Scientist: The target is a PIN domain-containing protein from Streptosporangiaceae, possibly just one domain of it, and the binder is a nanobody.

Target: MIPFGYVLDDTVLIELGRFDLDLHRFILMLDQGRVRTGVPAIALATAEAMLSPDQRRLIRGMMEALENIHLEVIASAAEAERLSEVLAQMEQPPDMAAAHTIAVAQHLDWPILTMSTPRWEAVKAHLPWRLELVHIHDLDD

Starting design: QVQLVESGGGLVQAEGSLRLSCLVSGDVKRVHAMGWYRQAPGKQREFVARIILGVVITYADSVRGRFTISKDNSKKTLYLQMGSLQPEDTAVYYCRLRSSSSYWGQGTQVTVSS

With residues numbered sequentially along each chain, not by an antibody scheme, how does the binder sit?

Colleague: The structures and binding changes here are all computed predictions, not observations. In CDR1, the binder's Arg30 and His32 meet a patch around the target's Tyr6, Asp109, Pro111 and Glu132. In CDR2, Ile52, Leu53, Val55 and Val56 cover a hydrophobic surface that includes the target's helical Phe26, Met29 and Leu30. The binder's Tyr37, Arg50, Arg96 and Arg98 hydrogen-bond to the backbone of the target's acidic tail, Asp138 through Asp141.

Scientist: Taking the best design so far as each trial's baseline, what does Arg50 to Tyr do in CDR2?

Colleague: It ranks far worse. Arg50 hydrogen-bonds to the backbone of the target's Leu139 and Asp140. The variant has no reliable pose, but a neutral ring plausibly suits this acidic tail less than a flexible cation does.

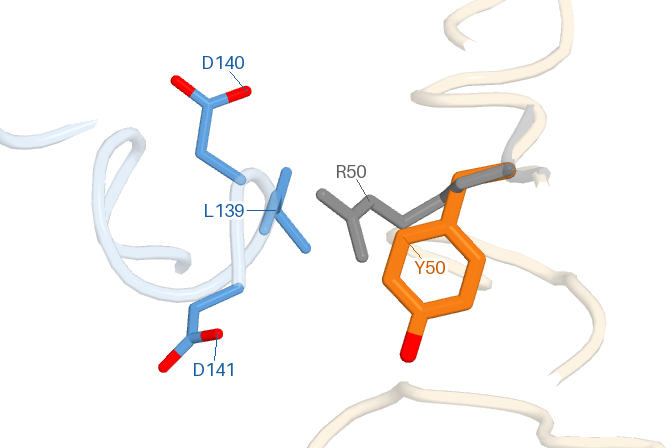
Arg50 to Tyr is overlaid on the earlier pose, with the old side chain gray, the new one orange and the target's Leu139, Asp140 and Asp141 blue. Here and below, any dashes link polar atoms that lie close in one sampled model; the text follows the consensus of the predictions, so the two can differ.

Scientist: And Arg96 to Gln, in CDR3?

Colleague: Predicted affinity is lower. Arg96 donates a hydrogen bond to the backbone of the target's Asp141. Glutamine is also a donor, so charge or reach may matter, though the variant's placement is too uncertain to tell.

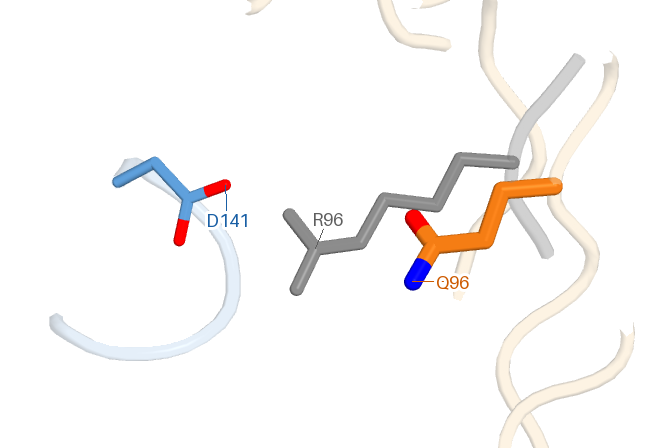
Arg96 to Gln is shown beside the target's Asp141.

Scientist: What about Lys29 to Arg, in CDR1?

Colleague: It ranks better and becomes the baseline. Lysine has no lasting contact, whereas arginine forms salt bridges with the target's Asp109 and Glu132. Its longer reach and broader charged group probably help it span both carboxylates.

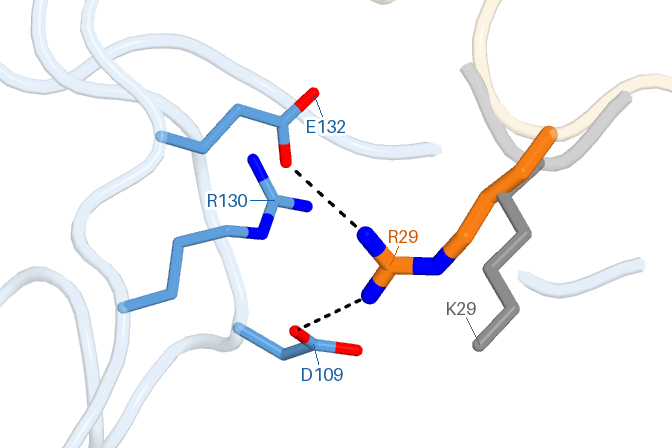
Lys29 to Arg appears with the target's Asp109, Arg130 and Glu132.

Scientist: How does Arg30 to Asn fare next door?

Colleague: It is predicted to diminish binding sharply. Arg30 lies against the target's Phe4 and Pro111, pairs with the charges of Asp109 and Glu132, and hydrogen-bonds to the Asp109 backbone. Short, neutral asparagine seems unable to fill those roles, and no dependable pose emerges.

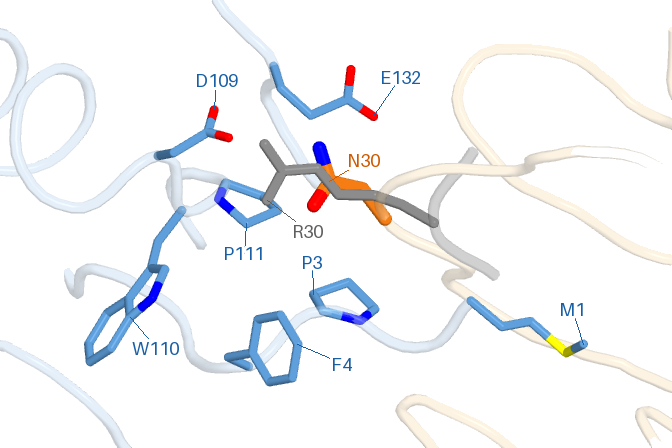
Arg30 to Asn is shown among target residues including Phe4, Asp109, Pro111 and Glu132.

Scientist: What happens with Arg98 to Lys, in CDR3?

Colleague: The substitution is predicted to be neutral, so arginine stays. Both residues hydrogen-bond to the backbone of the target's Asp138 and form a salt bridge with Asp141, suggesting that either cation serves.

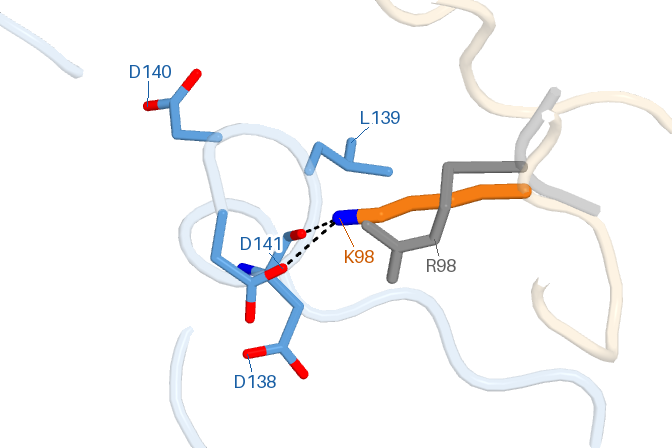
Arg98 to Lys is drawn with the target's Asp138 through Asp141.

Scientist: And Leu53 to Thr, in CDR2?

Colleague: That is predicted to destabilize the complex. Leucine nestles among the target's Tyr6, Phe26, Leu30, Leu113 and Leu139, while threonine reaches only Tyr6. The smaller, more polar side chain probably leaves this hydrophobic pocket underfilled.

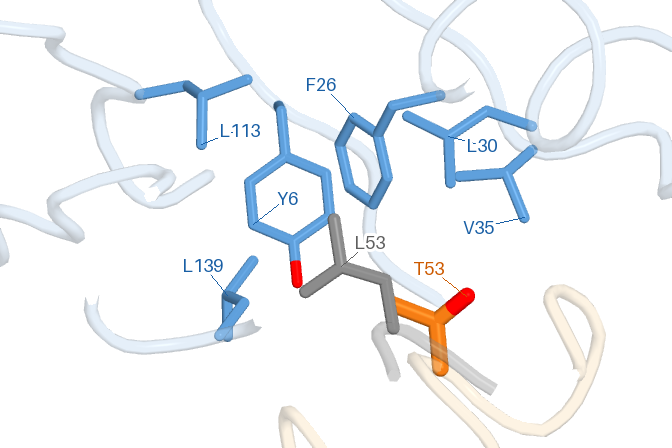
Leu53 to Thr appears with the target's Tyr6, Phe26, Leu30, Val35, Leu113 and Leu139.

Scientist: What does Ile57 to Trp do, further along that loop?

Colleague: It ranks worse. Isoleucine only grazes the target's Met29, and tryptophan finds no consistent partner. The contacts don't explain the decline.

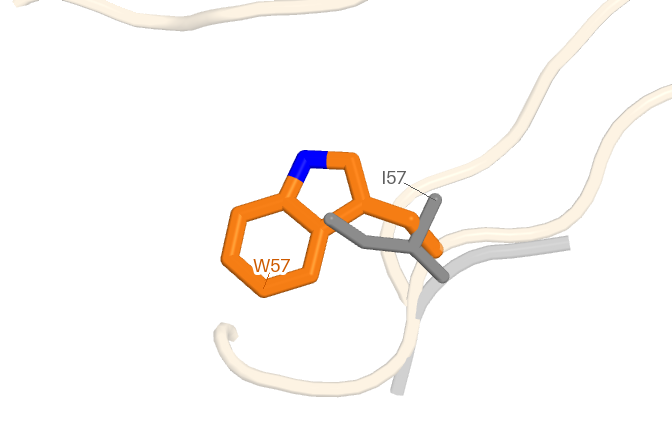
Ile57 to Trp is shown with no target residue near enough to draw.

Scientist: Suppose Arg29 to Leu comes with Arg98 to Ile?

Colleague: Predicted affinity is about the same, and the baseline stands. Leu29 gives up the salt bridges to the target's Asp109 and Glu132, while Ile98 trades polar bonds for packing against the target's Asp138 and Leu139. The binder's framework Tyr37 gains contact with the target's Asp141, but Arg50 lets go of Asp140. Gains may offset losses, though neither substitution is isolated.

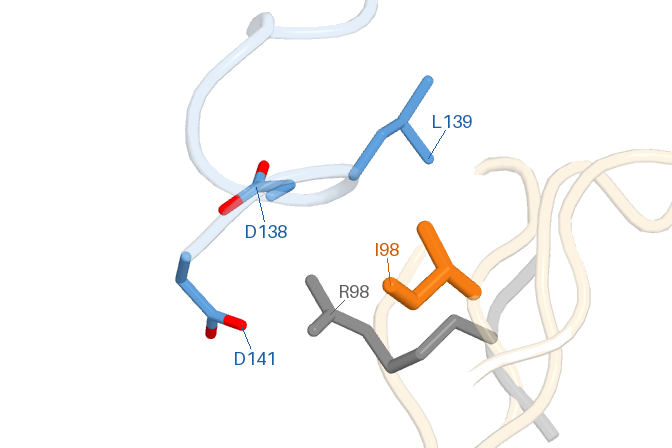
Arg98 to Ile is drawn beside the target's Asp138, Leu139 and Asp141.

Scientist: How about Ile52 to Lys, in CDR2?

Colleague: It is predicted to boost binding and is carried forward. Lysine keeps isoleucine's contacts with the target's Phe26 and Leu139 and adds a salt bridge to Asp140. A hydrocarbon stem with a charged tip seems to suit this border between hydrophobic surface and acidic tail. The target's Leu139 also exchanges contact with the binder's Leu53 for His32 and Ala33.

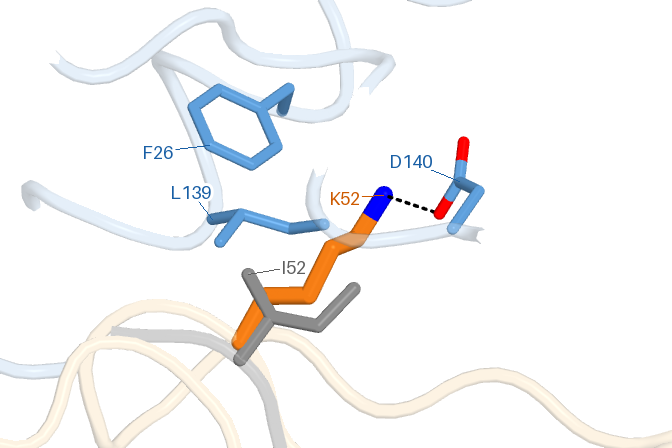
Ile52 to Lys appears with the target's Phe26, Leu139 and Asp140.

Scientist: What comes of Arg30 to Ala?

Colleague: Predicted affinity is lower. Arginine's network shrinks to a glancing contact with the target's Glu132, and the binder's His32 loses the target's Tyr6 and Leu139. Together with the asparagine trial, this suggests that position 30 needs length and positive charge.

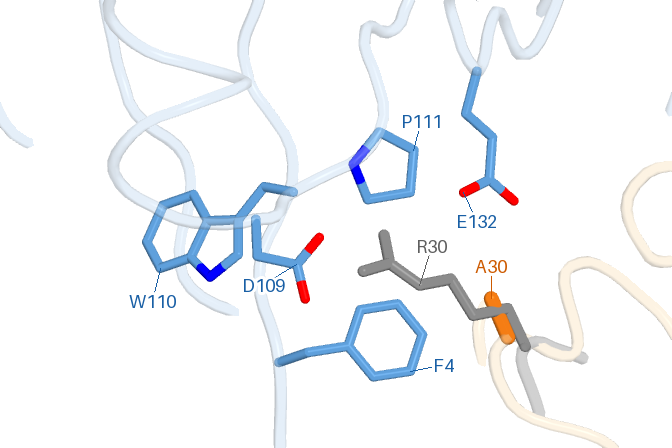
Arg30 to Ala is shown with the target's Phe4, Asp109, Trp110, Pro111 and Glu132.

Scientist: And Lys52 to Arg together with Leu53 to Asn?

Colleague: The pair is predicted to be deleterious. Arg52 keeps lysine's contacts. Asn53 hydrogen-bonds to the target's Tyr6 and picks up Phe4 and Val35, but loses Phe26 and Leu113. A polar residue in that pocket is a plausible cause, as with threonine, but this trial cannot separate the substitutions.

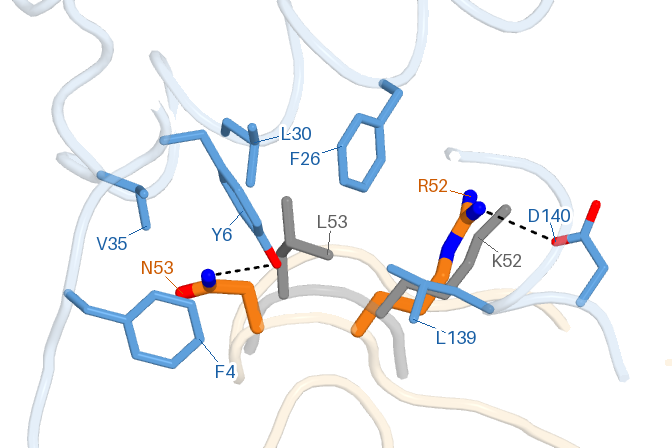
Lys52 to Arg and Leu53 to Asn appear with target residues including Tyr6, Phe26, Leu30 and Asp140.

Scientist: What about Leu53 to Phe?

Colleague: It ranks worse. Phenylalanine retains leucine's partners and adds the target's Val134 and Leu139, while the binder's Lys52 loses the target's Phe26. The rigid ring may disturb neighboring packing, so fit seems to matter more than touching extra residues.

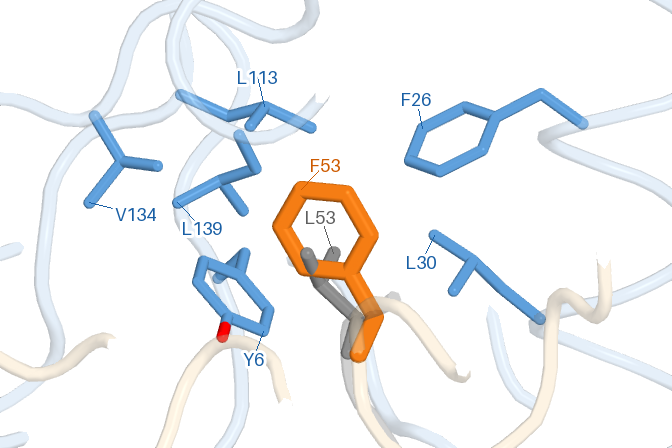
Leu53 to Phe is drawn among the target's Tyr6, Phe26, Leu30, Leu113, Val134 and Leu139.

Scientist: In CDR1, what do His32 to Trp and Ala33 to Trp do together?

Colleague: They are predicted to destabilize the complex severely. His32 hydrogen-bonds to the target's Tyr6 and Glu132, both on strands, and Ala33 rests against Leu139. Two indole rings may be too bulky here, although there is no trustworthy pose to confirm it.

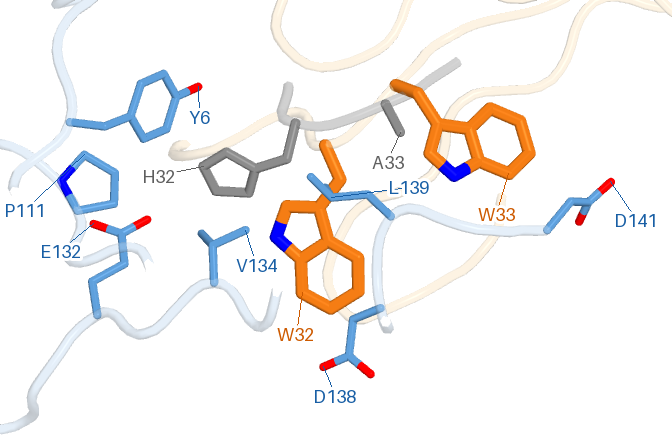
His32 to Trp and Ala33 to Trp appear with target residues including Tyr6, Glu132, Val134 and Leu139.

Scientist: And His32 to Tyr with Arg98 to Gly?

Colleague: That combination is predicted to diminish binding. Tyr32 keeps the hydrogen bond to the target's Glu132 but loses the one to Tyr6, along with the Leu139 contact. Gly98 drops the bond to the target's Asp138 backbone and may loosen CDR3. Either substitution could be responsible.

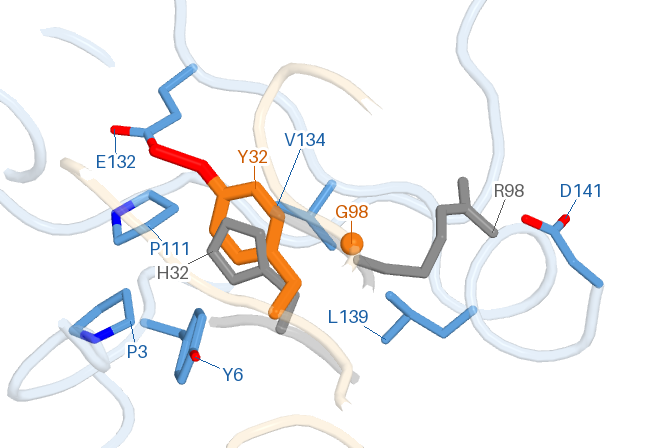
His32 to Tyr and Arg98 to Gly are shown with target residues including Tyr6, Glu132, Leu139 and Asp141.

Scientist: What about His32 to Gln with Ala33 to Val?

Colleague: Predicted affinity is higher, and both join the baseline. Gln32 touches only the target's Val134, giving up histidine's hydrogen bonds, and Val33 keeps alanine's contact with Leu139. The binder's Leu53 regains that same leucine as Arg50 loses it, and Lys52 leaves the target's Phe26. Valine may fill the space more snugly, but the contacts don't clearly explain the gain, and neither substitution can take sole credit.

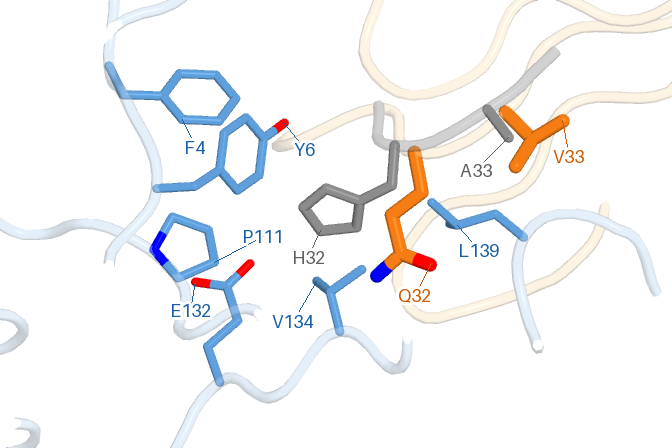
His32 to Gln and Ala33 to Val are drawn with target residues including Tyr6, Glu132, Val134 and Leu139.

Scientist: In CDR3, how do Arg98 to Trp and Ser100 to Asp fare?

Colleague: They rank far worse. Arg98 holds the backbone of the target's Asp138 and leans on Leu139, while Ser100 just brushes the target's Arg130. The variant cannot be placed with confidence. Added bulk, or a more negative loop near the acidic tail, could be the cause.

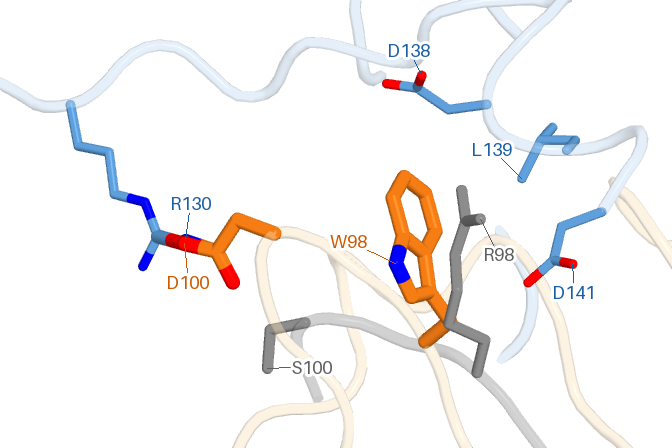
Arg98 to Trp and Ser100 to Asp appear with the target's Arg130, Asp138, Leu139 and Asp141.

Scientist: Which design comes out best overall?

Colleague: The one carrying Lys29 to Arg, Ile52 to Lys, His32 to Gln and Ala33 to Val. It ranks far better than the start, with a confidently predicted interface.

Final design: QVQLVESGGGLVQAEGSLRLSCLVSGDVRRVQVMGWYRQAPGKQREFVARIKLGVVITYADSVRGRFTISKDNSKKTLYLQMGSLQPEDTAVYYCRLRSSSSYWGQGTQVTVSS

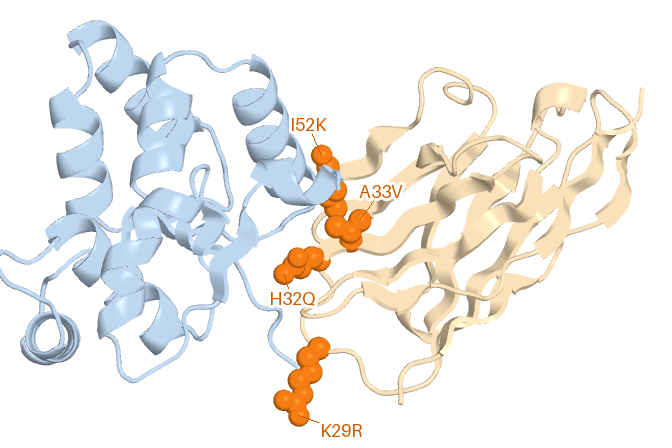
The whole final complex shows the target in pale blue, the binder in pale orange and the side chains that differ from the start as orange spheres.

Scientist: So what does this target want from a binder?

Colleague: The predictions favor long cations around a closely fitted hydrophobic center. The binder's Arg30 engages the target's Asp109 and Glu132, while Arg50, Lys52 and Arg96 hold the acidic tail. Arginine is favored over lysine at binder position 29, although its salt bridges are not among the final contacts, and position 98 accepts either.

In the center, they favor leucine at binder position 53 over both threonine and phenylalanine. Val55 and Val56 cover the adjoining target helix, though neither is varied, and Gln32 with Val33 is favored as a pair. The predictions argue against neutral replacements for the binder's Arg30, Arg50 or Arg96, tryptophan at 57, paired tryptophans at 32 and 33, and Trp98 combined with Asp100.